User: The target is the SprT-like domain-containing protein from Prevotella amnii, and the binder is a 120-residue nanobody, with both chains numbered sequentially.
Target sequence: MIASVSYIEESFKKYNHQIFDDCLPIPVIKLSRAKTRLGQMAYKRKVRLGHIEYYDFRISISTAYDLLQDALDDVIIHEMIHYYIAYKGIRDSSAHGKIFRSLMSVVNTRHGRHVSVSVKQRNLKEMVEP
Starting nanobody: QVQLQESGGGLVQAGGSLRLSCAASGSIIIIYDTGWYRQAPGKQRELLASITVFGRTDYADSVKDRFTISRDNAKNTVYLQINSLKPEDTAVYYCNSGARLSDGSTNDYWGQGTQVTVSS

The predicted pose of the binder on its target:
Amino acid sequence: MIASVSYIEESFKKYNHQIFDDCLPIPVIKLSRAKTRLGQMAYKRKVRLGHIEYYDFRISISTAYDLLQDALDDVIIHEMIHYYIAYKGIRDSSAHGKIFRSLMSVVNTRHGRHVSVSVKQRNLKEMVEP
Amino acid sequence: QVQLQESGGGLVQAGGSLRLSCAASGSIIIIYDTGWYRQAPGKQRELLASITVFGRTDYADSVKDRFTISRDNAKNTVYLQINSLKPEDTAVYYCNSGARLSDGSTNDYWGQGTQVTVSS
């Protein structure tokens, strides 16, 4: 399947309920043509009254590949973990640091997902429609 | 040994409020699902409120309108706001949580408890 905005939004709502306990507001959802990055979570920050405020959260999903549904869903969930960390103001050691990996482990174990830190060329072959 | 530490208990007049904290030690990367319990002398420990790692809350009917559980994952801390306190709320309050340590291991921990005493 090739990602569409409506599919990503529906999947976001489903996994927000099933995995993230409805804690994430729907972000701005975008499509990309990126071949190396399957998904991206982005946001803006500003300093206001002595504290940092995060806003304008965006999730972008690549349309470059015809992915298996489960593989596309795992990409969406991967970006939702990034979104959670940023939305809650959690400081991690890096983009895929100890917090990200801990939450990824919980998601995979509790919900039978296969979220990973990165997509390798070998893993991409397993993720696309035959 | 890495532990959970409750704080915020004390003596309070009936109708008053307290905010209890359950703070993870620095070697804990993250606390997962967390529950607040209490135990009065001669009674069984009872679950009052729980919060998932992502923030879904659940409450015992006996406290649903008076207690609020919350979490701040940036501080690795879970809170219990206890309002409209009654003498029957007098107990030791405990937190329990799963946690991931810096060495990658996952365990469940209990705090040592904090005393709440409500005078009339």
No lab measurement stands behind anything here: structures and binding outcomes alike are computed. In the first round, the change is leucine in place of Phe54. How is the binder predicted to compare with the start?

Model: Phe54 is in CDR2, where it touches the target's Ile19, Phe20, Asp21, Tyr84, Leu103 and Val107. With leucine there, the binder is predicted to bind much worse than the start, which remains the current lead. The model finds no reliable placement for the variant, so it offers no new contacts to read. Leucine is also hydrophobic, but it is smaller and has no aromatic ring, which may leave this broad contact poorly filled.

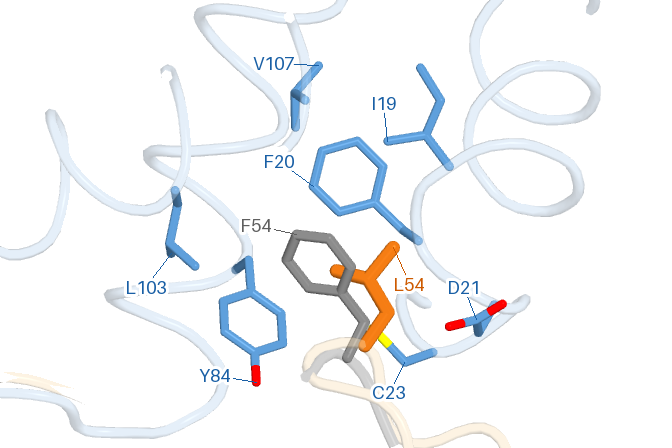
Leucine in place of the binder's Phe54, with the old side chain in gray, the new one in orange and target residues including Ile19, Tyr84, Leu103 and Val107 in blue. Here and below, any dashes link polar atoms that lie close in one sampled model; the text follows the consensus of the predictions, so the two can differ.

User: Next round, three changes together: phenylalanine in place of Ile30, methionine in place of Phe54 and leucine in place of Arg100. Would ordering that be expected to give me a better binder?

Model: Ile30, in CDR1, rests against the target's Leu103. Phe54 has the wide contact just described, and Arg100, in CDR3, touches and hydrogen-bonds the target's Ser102. The answer is no: a much worse binder is predicted, and the start stays in the lead. Again the interface can't be modelled with confidence. One likely cost is that leucine's side chain cannot hydrogen-bond as arginine's does, but the three changes can't be separated.

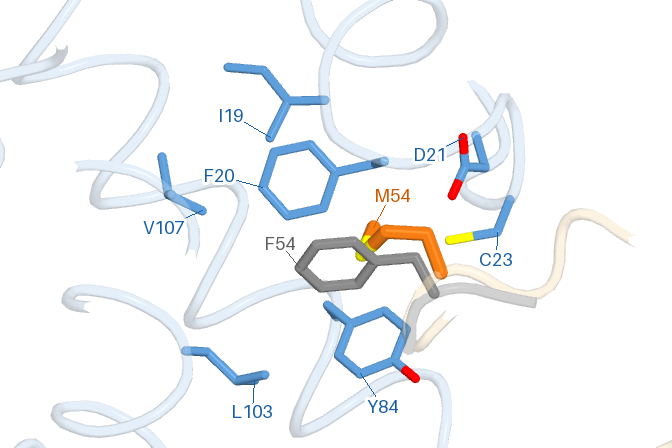
Methionine in place of the binder's Phe54, laid onto the earlier pose, near the target's Phe20, Tyr84, Leu103 and Val107.

User: Now serine in place of Ile30, aspartate in place of Tyr32 and glycine in place of Arg100. Is this variant predicted to bind more tightly than the current lead?

Model: Ile30 sits on the target's Leu103, Tyr32 (also CDR1) on its Val106, and Arg100 holds its Ser102. The prediction is no, far less tightly, so the lead is unchanged. No dependable pose comes out. Serine and aspartate put polar groups where the old side chains met hydrophobic ones, a plausible part of the loss, though glycine also removes a whole side chain.

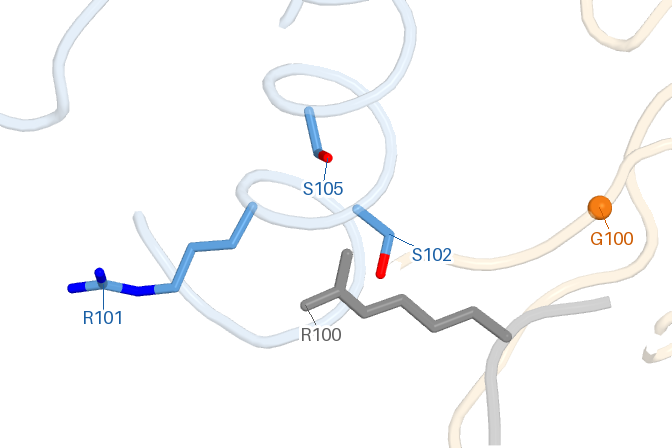
Glycine in place of the binder's Arg100, laid onto the earlier pose, near the target's Arg101, Ser102 and Ser105.

User: This round pairs aspartate in place of Tyr32 with lysine in place of Phe54. How should it compare with the lead?

Model: The old residues are Tyr32, against the target's Val106, and Phe54, with its six target contacts. The pair is predicted to bind much worse than the lead, and the start is kept. The model can't settle where the variant sits. Both changes bring a charge to a place where an aromatic ring met hydrophobic residues, which probably hurts; how much each contributes is unknown.

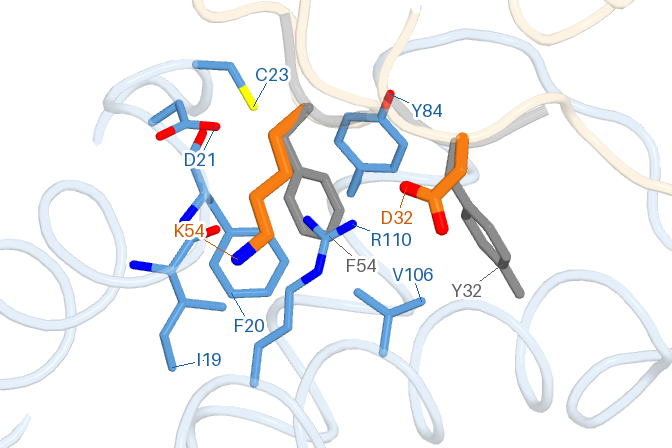
Lysine in place of the binder's Phe54 and aspartate in place of Tyr32, laid onto the earlier pose, near the target's Asp21, Tyr84, Val106 and Arg110.

User: What about methionine in place of Tyr32 with glutamine in place of Asp33? Would I expect a better binder from ordering it?

Model: Tyr32 touches the target's Val106, and its CDR1 neighbor Asp33 forms a salt bridge with the target's Arg110. No, the expected result is a much worse binder, and the lead doesn't move. There is no trustworthy pose to inspect. Glutamine is polar but uncharged, so it can't keep the salt bridge, and that may be the larger loss. The methionine was not tested apart from it.

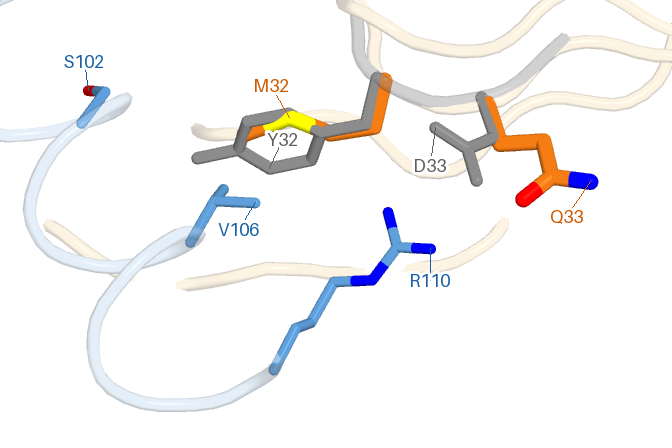
Methionine in place of the binder's Tyr32 and glutamine in place of Asp33, near the target's Ser102, Val106 and Arg110.

User: Next, leucine in place of Tyr32 and glutamate in place of Val53. Does the model expect tighter binding than the lead?

Model: Tyr32 lies on the target's Val106. Val53, in CDR2, hydrogen-bonds the target's Tyr84 through its own backbone. Binding is predicted to be far less tight, so the start still leads. The new contacts can't be read with any confidence. Glutamate swaps a small hydrophobic side chain for a charged one, a possible cause, but this round alone can't say which change does the damage.

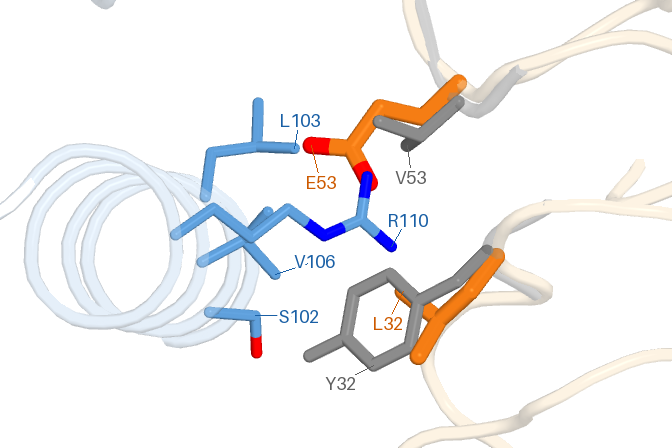
Glutamate in place of the binder's Val53 and leucine in place of Tyr32, laid onto the earlier pose, near the target's Ser102, Leu103, Val106 and Arg110.

User: Then phenylalanine in place of Ile29, tyrosine in place of Ile30 and serine in place of Arg56. How does that compare?

Model: In CDR1, Ile29 touches the target's Lys98 and Ile99, and Ile30 its Leu103. Arg56, in CDR2, lies against the target's Asp21. The triple variant is predicted to bind much worse than the lead, which stays put. Its position on the target is left unresolved. Serine is short and uncharged, so it loses arginine's attraction to Asp21; the two bulkier CDR1 side chains may matter as well.

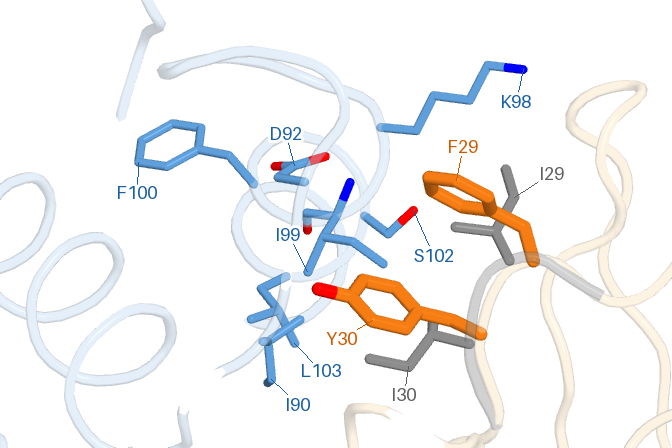
Phenylalanine in place of the binder's Ile29 and tyrosine in place of Ile30, laid onto the earlier pose, near the target's Lys98, Ile99 and Leu103.

User: Would valine in place of Ile30, alanine in place of Asp33 and isoleucine in place of Thr52 be expected to make a better binder?

Model: Ile30 meets the target's Leu103, Asp33 has its salt bridge with the target's Arg110, and Thr52, in CDR2, hydrogen-bonds the target's Asp21. No, a much worse binder is predicted, and the lead holds. The model commits to no pose. Alanine has no charge to offer Arg110, and isoleucine's side chain can't hydrogen-bond, so polar contacts were probably lost at two positions.

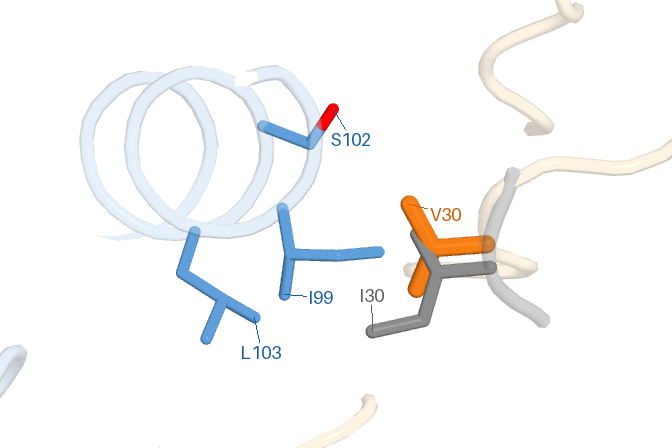
Valine in place of the binder's Ile30, near the target's Ile99, Ser102 and Leu103.

User: This round has glutamate in place of Asp33, lysine in place of Thr52 and leucine in place of Arg100. Is it predicted to bind more tightly?

Model: The contacts at stake are Asp33 with the target's Arg110, Thr52 with its Asp21, and Arg100 with its Ser102. The prediction is far less tight binding, and the start remains in the lead. This time there is a pose to read, and it has shifted. Lys52 lies against the target's Asp21 and Leu100 against its Ser105, but Glu33 has no steady partner. Ile29 no longer touches Lys98, Ile30 loses Leu103, and Val53 loses its backbone bond to Tyr84. Glutamate keeps the charge but is longer, so the fit at Arg110 may depend on size as well as charge.

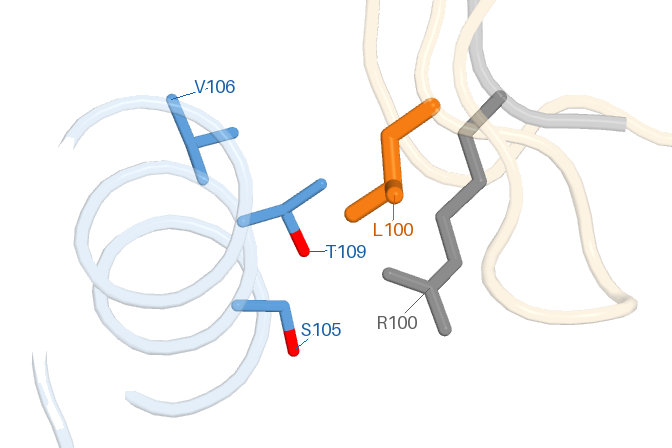
Leucine in place of the binder's Arg100, with the old binder laid onto the new pose, near the target's Ser105, Val106 and Thr109.

User: Now isoleucine in place of Val53, lysine in place of Arg100 and aspartate in place of the binder's own Ser102. How does it compare with the lead?

Model: Val53 makes its backbone bond to the target's Tyr84, Arg100 holds the target's Ser102, and the binder's Ser102, in CDR3, only grazes the target's Lys98. This variant is predicted to bind better than the start, so all three changes carry forward as the current lead. Ile53 keeps the backbone bond and also reaches the target's Leu103. Lys100 makes only slight contact with the target's Ser102, while Asp102 hydrogen-bonds Lys98 through its backbone. The added hydrophobic bulk and the negative charge near a lysine both look helpful, but credit can't be divided among the three.

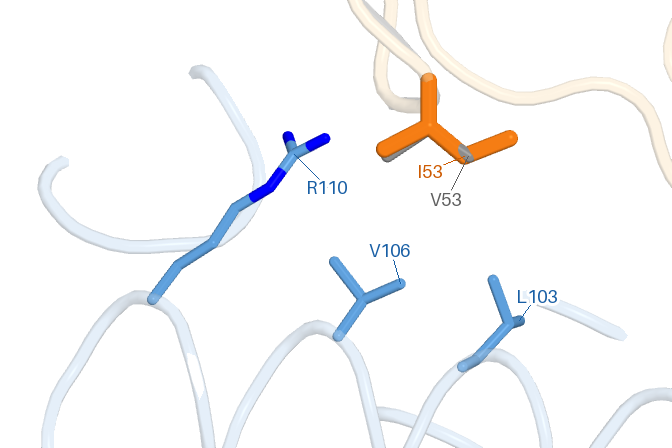
Isoleucine in place of the binder's Val53, near the target's Leu103, Val106 and Arg110.

User: From that lead, take leucine in place of Ile53, arginine in place of Phe54 and tyrosine in place of Arg56. Would ordering it be expected to improve on what I have?

Model: Ile53 touches the target's Leu103 and bonds to Tyr84 through its backbone. Phe54 still covers Ile19, Phe20, Asp21, Tyr84 and Leu103, and Arg56 now has a salt bridge with the target's Asp21. No, a much worse binder is predicted, and the lead keeps Ile53, Phe54 and Arg56. No pose can be relied on. Arginine brings charge into Phe54's largely hydrophobic surroundings, a likely problem, and tyrosine can't replace the salt bridge.

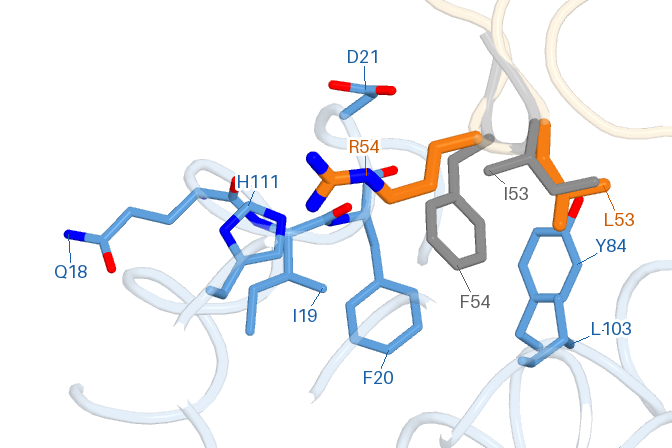
Arginine in place of the binder's Phe54 and leucine in place of Ile53, laid onto the earlier pose, near the target's Ile19, Asp21, Tyr84 and Leu103.

User: And leucine in place of Ile29, asparagine in place of Arg56 and glycine in place of Asp102? Tighter than the lead?

Model: Ile29 rests on the target's Lys98 and Ile99, Arg56 pairs with its Asp21, and Asp102 bonds to Lys98 through its backbone. Much weaker binding is predicted, so none of these changes is kept. The variant's contacts stay undetermined. Asparagine and glycine remove two charges that sat near oppositely charged target residues, which may explain the drop, although Leu29 can't be ruled out.

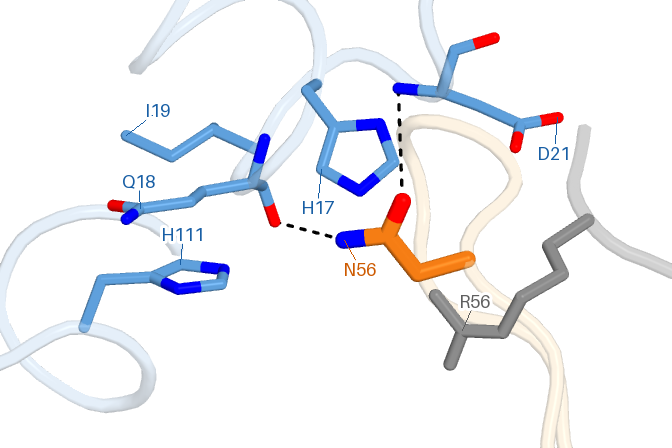
Asparagine in place of the binder's Arg56, near the target's His17, Ile19, Asp21 and His111.

User: Next, a single change to the lead: leucine in place of Tyr32. How does it compare?

Model: Tyr32 touches the target's Val106. The leucine variant is predicted to bind better than the lead and replaces it. Leu32 still meets Val106, a sensible match of two hydrophobic side chains. Elsewhere, Lys100 now touches the target's Ser102 and hydrogen-bonds its Ser105. Asp102 lies against Lys98 but gives up its backbone bond there, and Ile30 loses Leu103. Leucine also appeared in the losing pair with Glu53, so that failure more likely came from the glutamate, though the background differed.

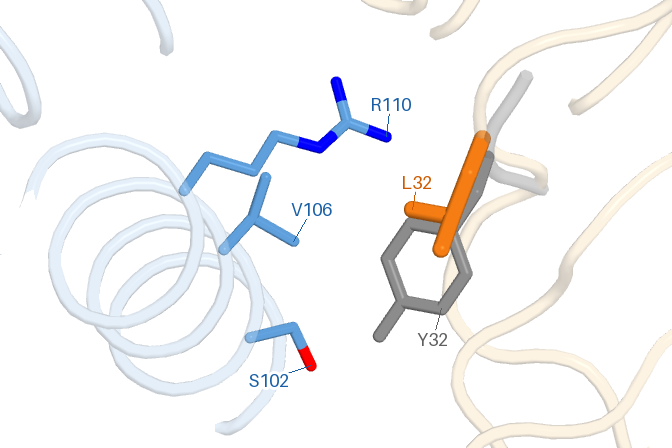
Leucine in place of the binder's Tyr32, near the target's Ser102, Val106 and Arg110.

User: With Leu32 in the lead, try methionine in place of Ile53 and histidine in place of Phe54. Would I expect a better binder?

Model: In this lead, Ile53 has its backbone bond to the target's Tyr84, and Phe54 touches Ile19, Phe20, Asp21, Tyr84 and Leu103. No, a much worse binder is predicted, and the lead stands. The modelling gives no firm placement. Histidine is aromatic, but smaller and more polar than phenylalanine, so it may suit these neighbors poorly. Met53's share is unknown.

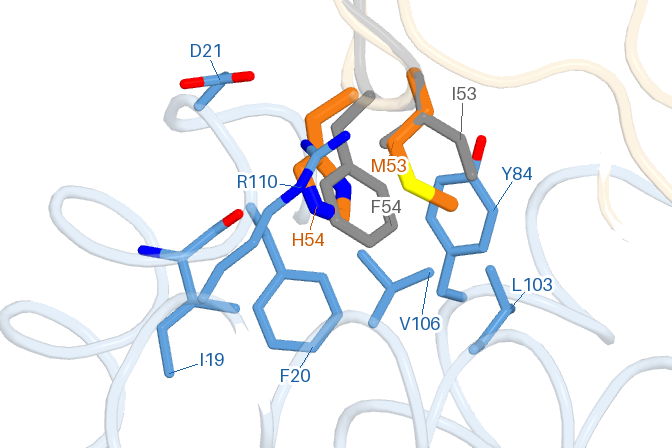
Histidine in place of the binder's Phe54 and methionine in place of Ile53, laid onto the earlier pose, near the target's Phe20, Tyr84, Leu103 and Val106.

User: Now arginine in place of Thr52 and leucine in place of Ile53. Is this predicted to bind more tightly than the lead?

Model: Thr52 hydrogen-bonds the target's Asp21, and Ile53 has its backbone bond to Tyr84. Yes, tighter binding is predicted, and both changes are adopted. Arg52 forms a salt bridge with Asp21, while Leu53 touches Leu103 in place of the backbone bond. Phe54 regains Val107, and Arg56 bonds to Asp21 through its backbone. Opposite charges at Asp21 are a likely help, but the two changes were not tested separately.

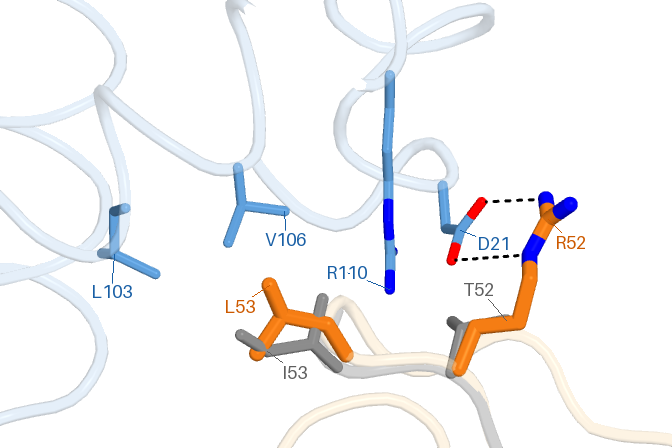
Leucine in place of the binder's Ile53 and arginine in place of Thr52, near the target's Asp21, Leu103, Val106 and Arg110.

User: Which design is best overall, and what does this target seem to want from a binder?

Model: The last variant is the overall best, predicted to bind far better than the start. It carries Leu32, Arg52, Leu53, Lys100 and Asp102.
Final nanobody: QVQLQESGGGLVQAGGSLRLSCAASGSIIIILDTGWYRQAPGKQRELLASIRLFGRTDYADSVKDRFTISRDNAKNTVYLQINSLKPEDTAVYYCNSGAKLDDGSTNDYWGQGTQVTVSS

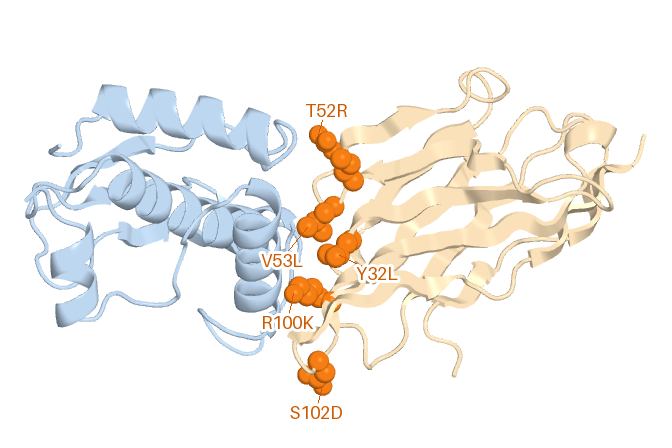
The whole final complex, with the target in pale blue, the binder in pale orange and the side chains that differ from the start as orange spheres.

The predictions favor keeping Phe54 at the center, against Ile19, Phe20, Asp21, Tyr84, Leu103 and Val107. Leucine failed there alone, and methionine, lysine, arginine and histidine failed in combinations. Around it, position 32 wants a hydrophobic side chain facing Val106; leucine beat tyrosine in a direct test. Position 53 also favors a hydrophobic one, with leucine in the best design, while glutamate and methionine appeared only in losing sets.

Charge should match the target. Asp33 suits Arg110, and its glutamine, alanine and glutamate replacements all came in losing combinations. Arg52 and Arg56 suit Asp21, and Asp102 suits Lys98. Lys100 works beside Ser102 and Ser105, where leucine and glycine were in losing sets. Ile29 and Ile30 are best left alone, since every set that altered them lost, though none tested them singly. Above all, avoid shrinking or charging position 54, and avoid removing the charges that face Arg110 and Asp21.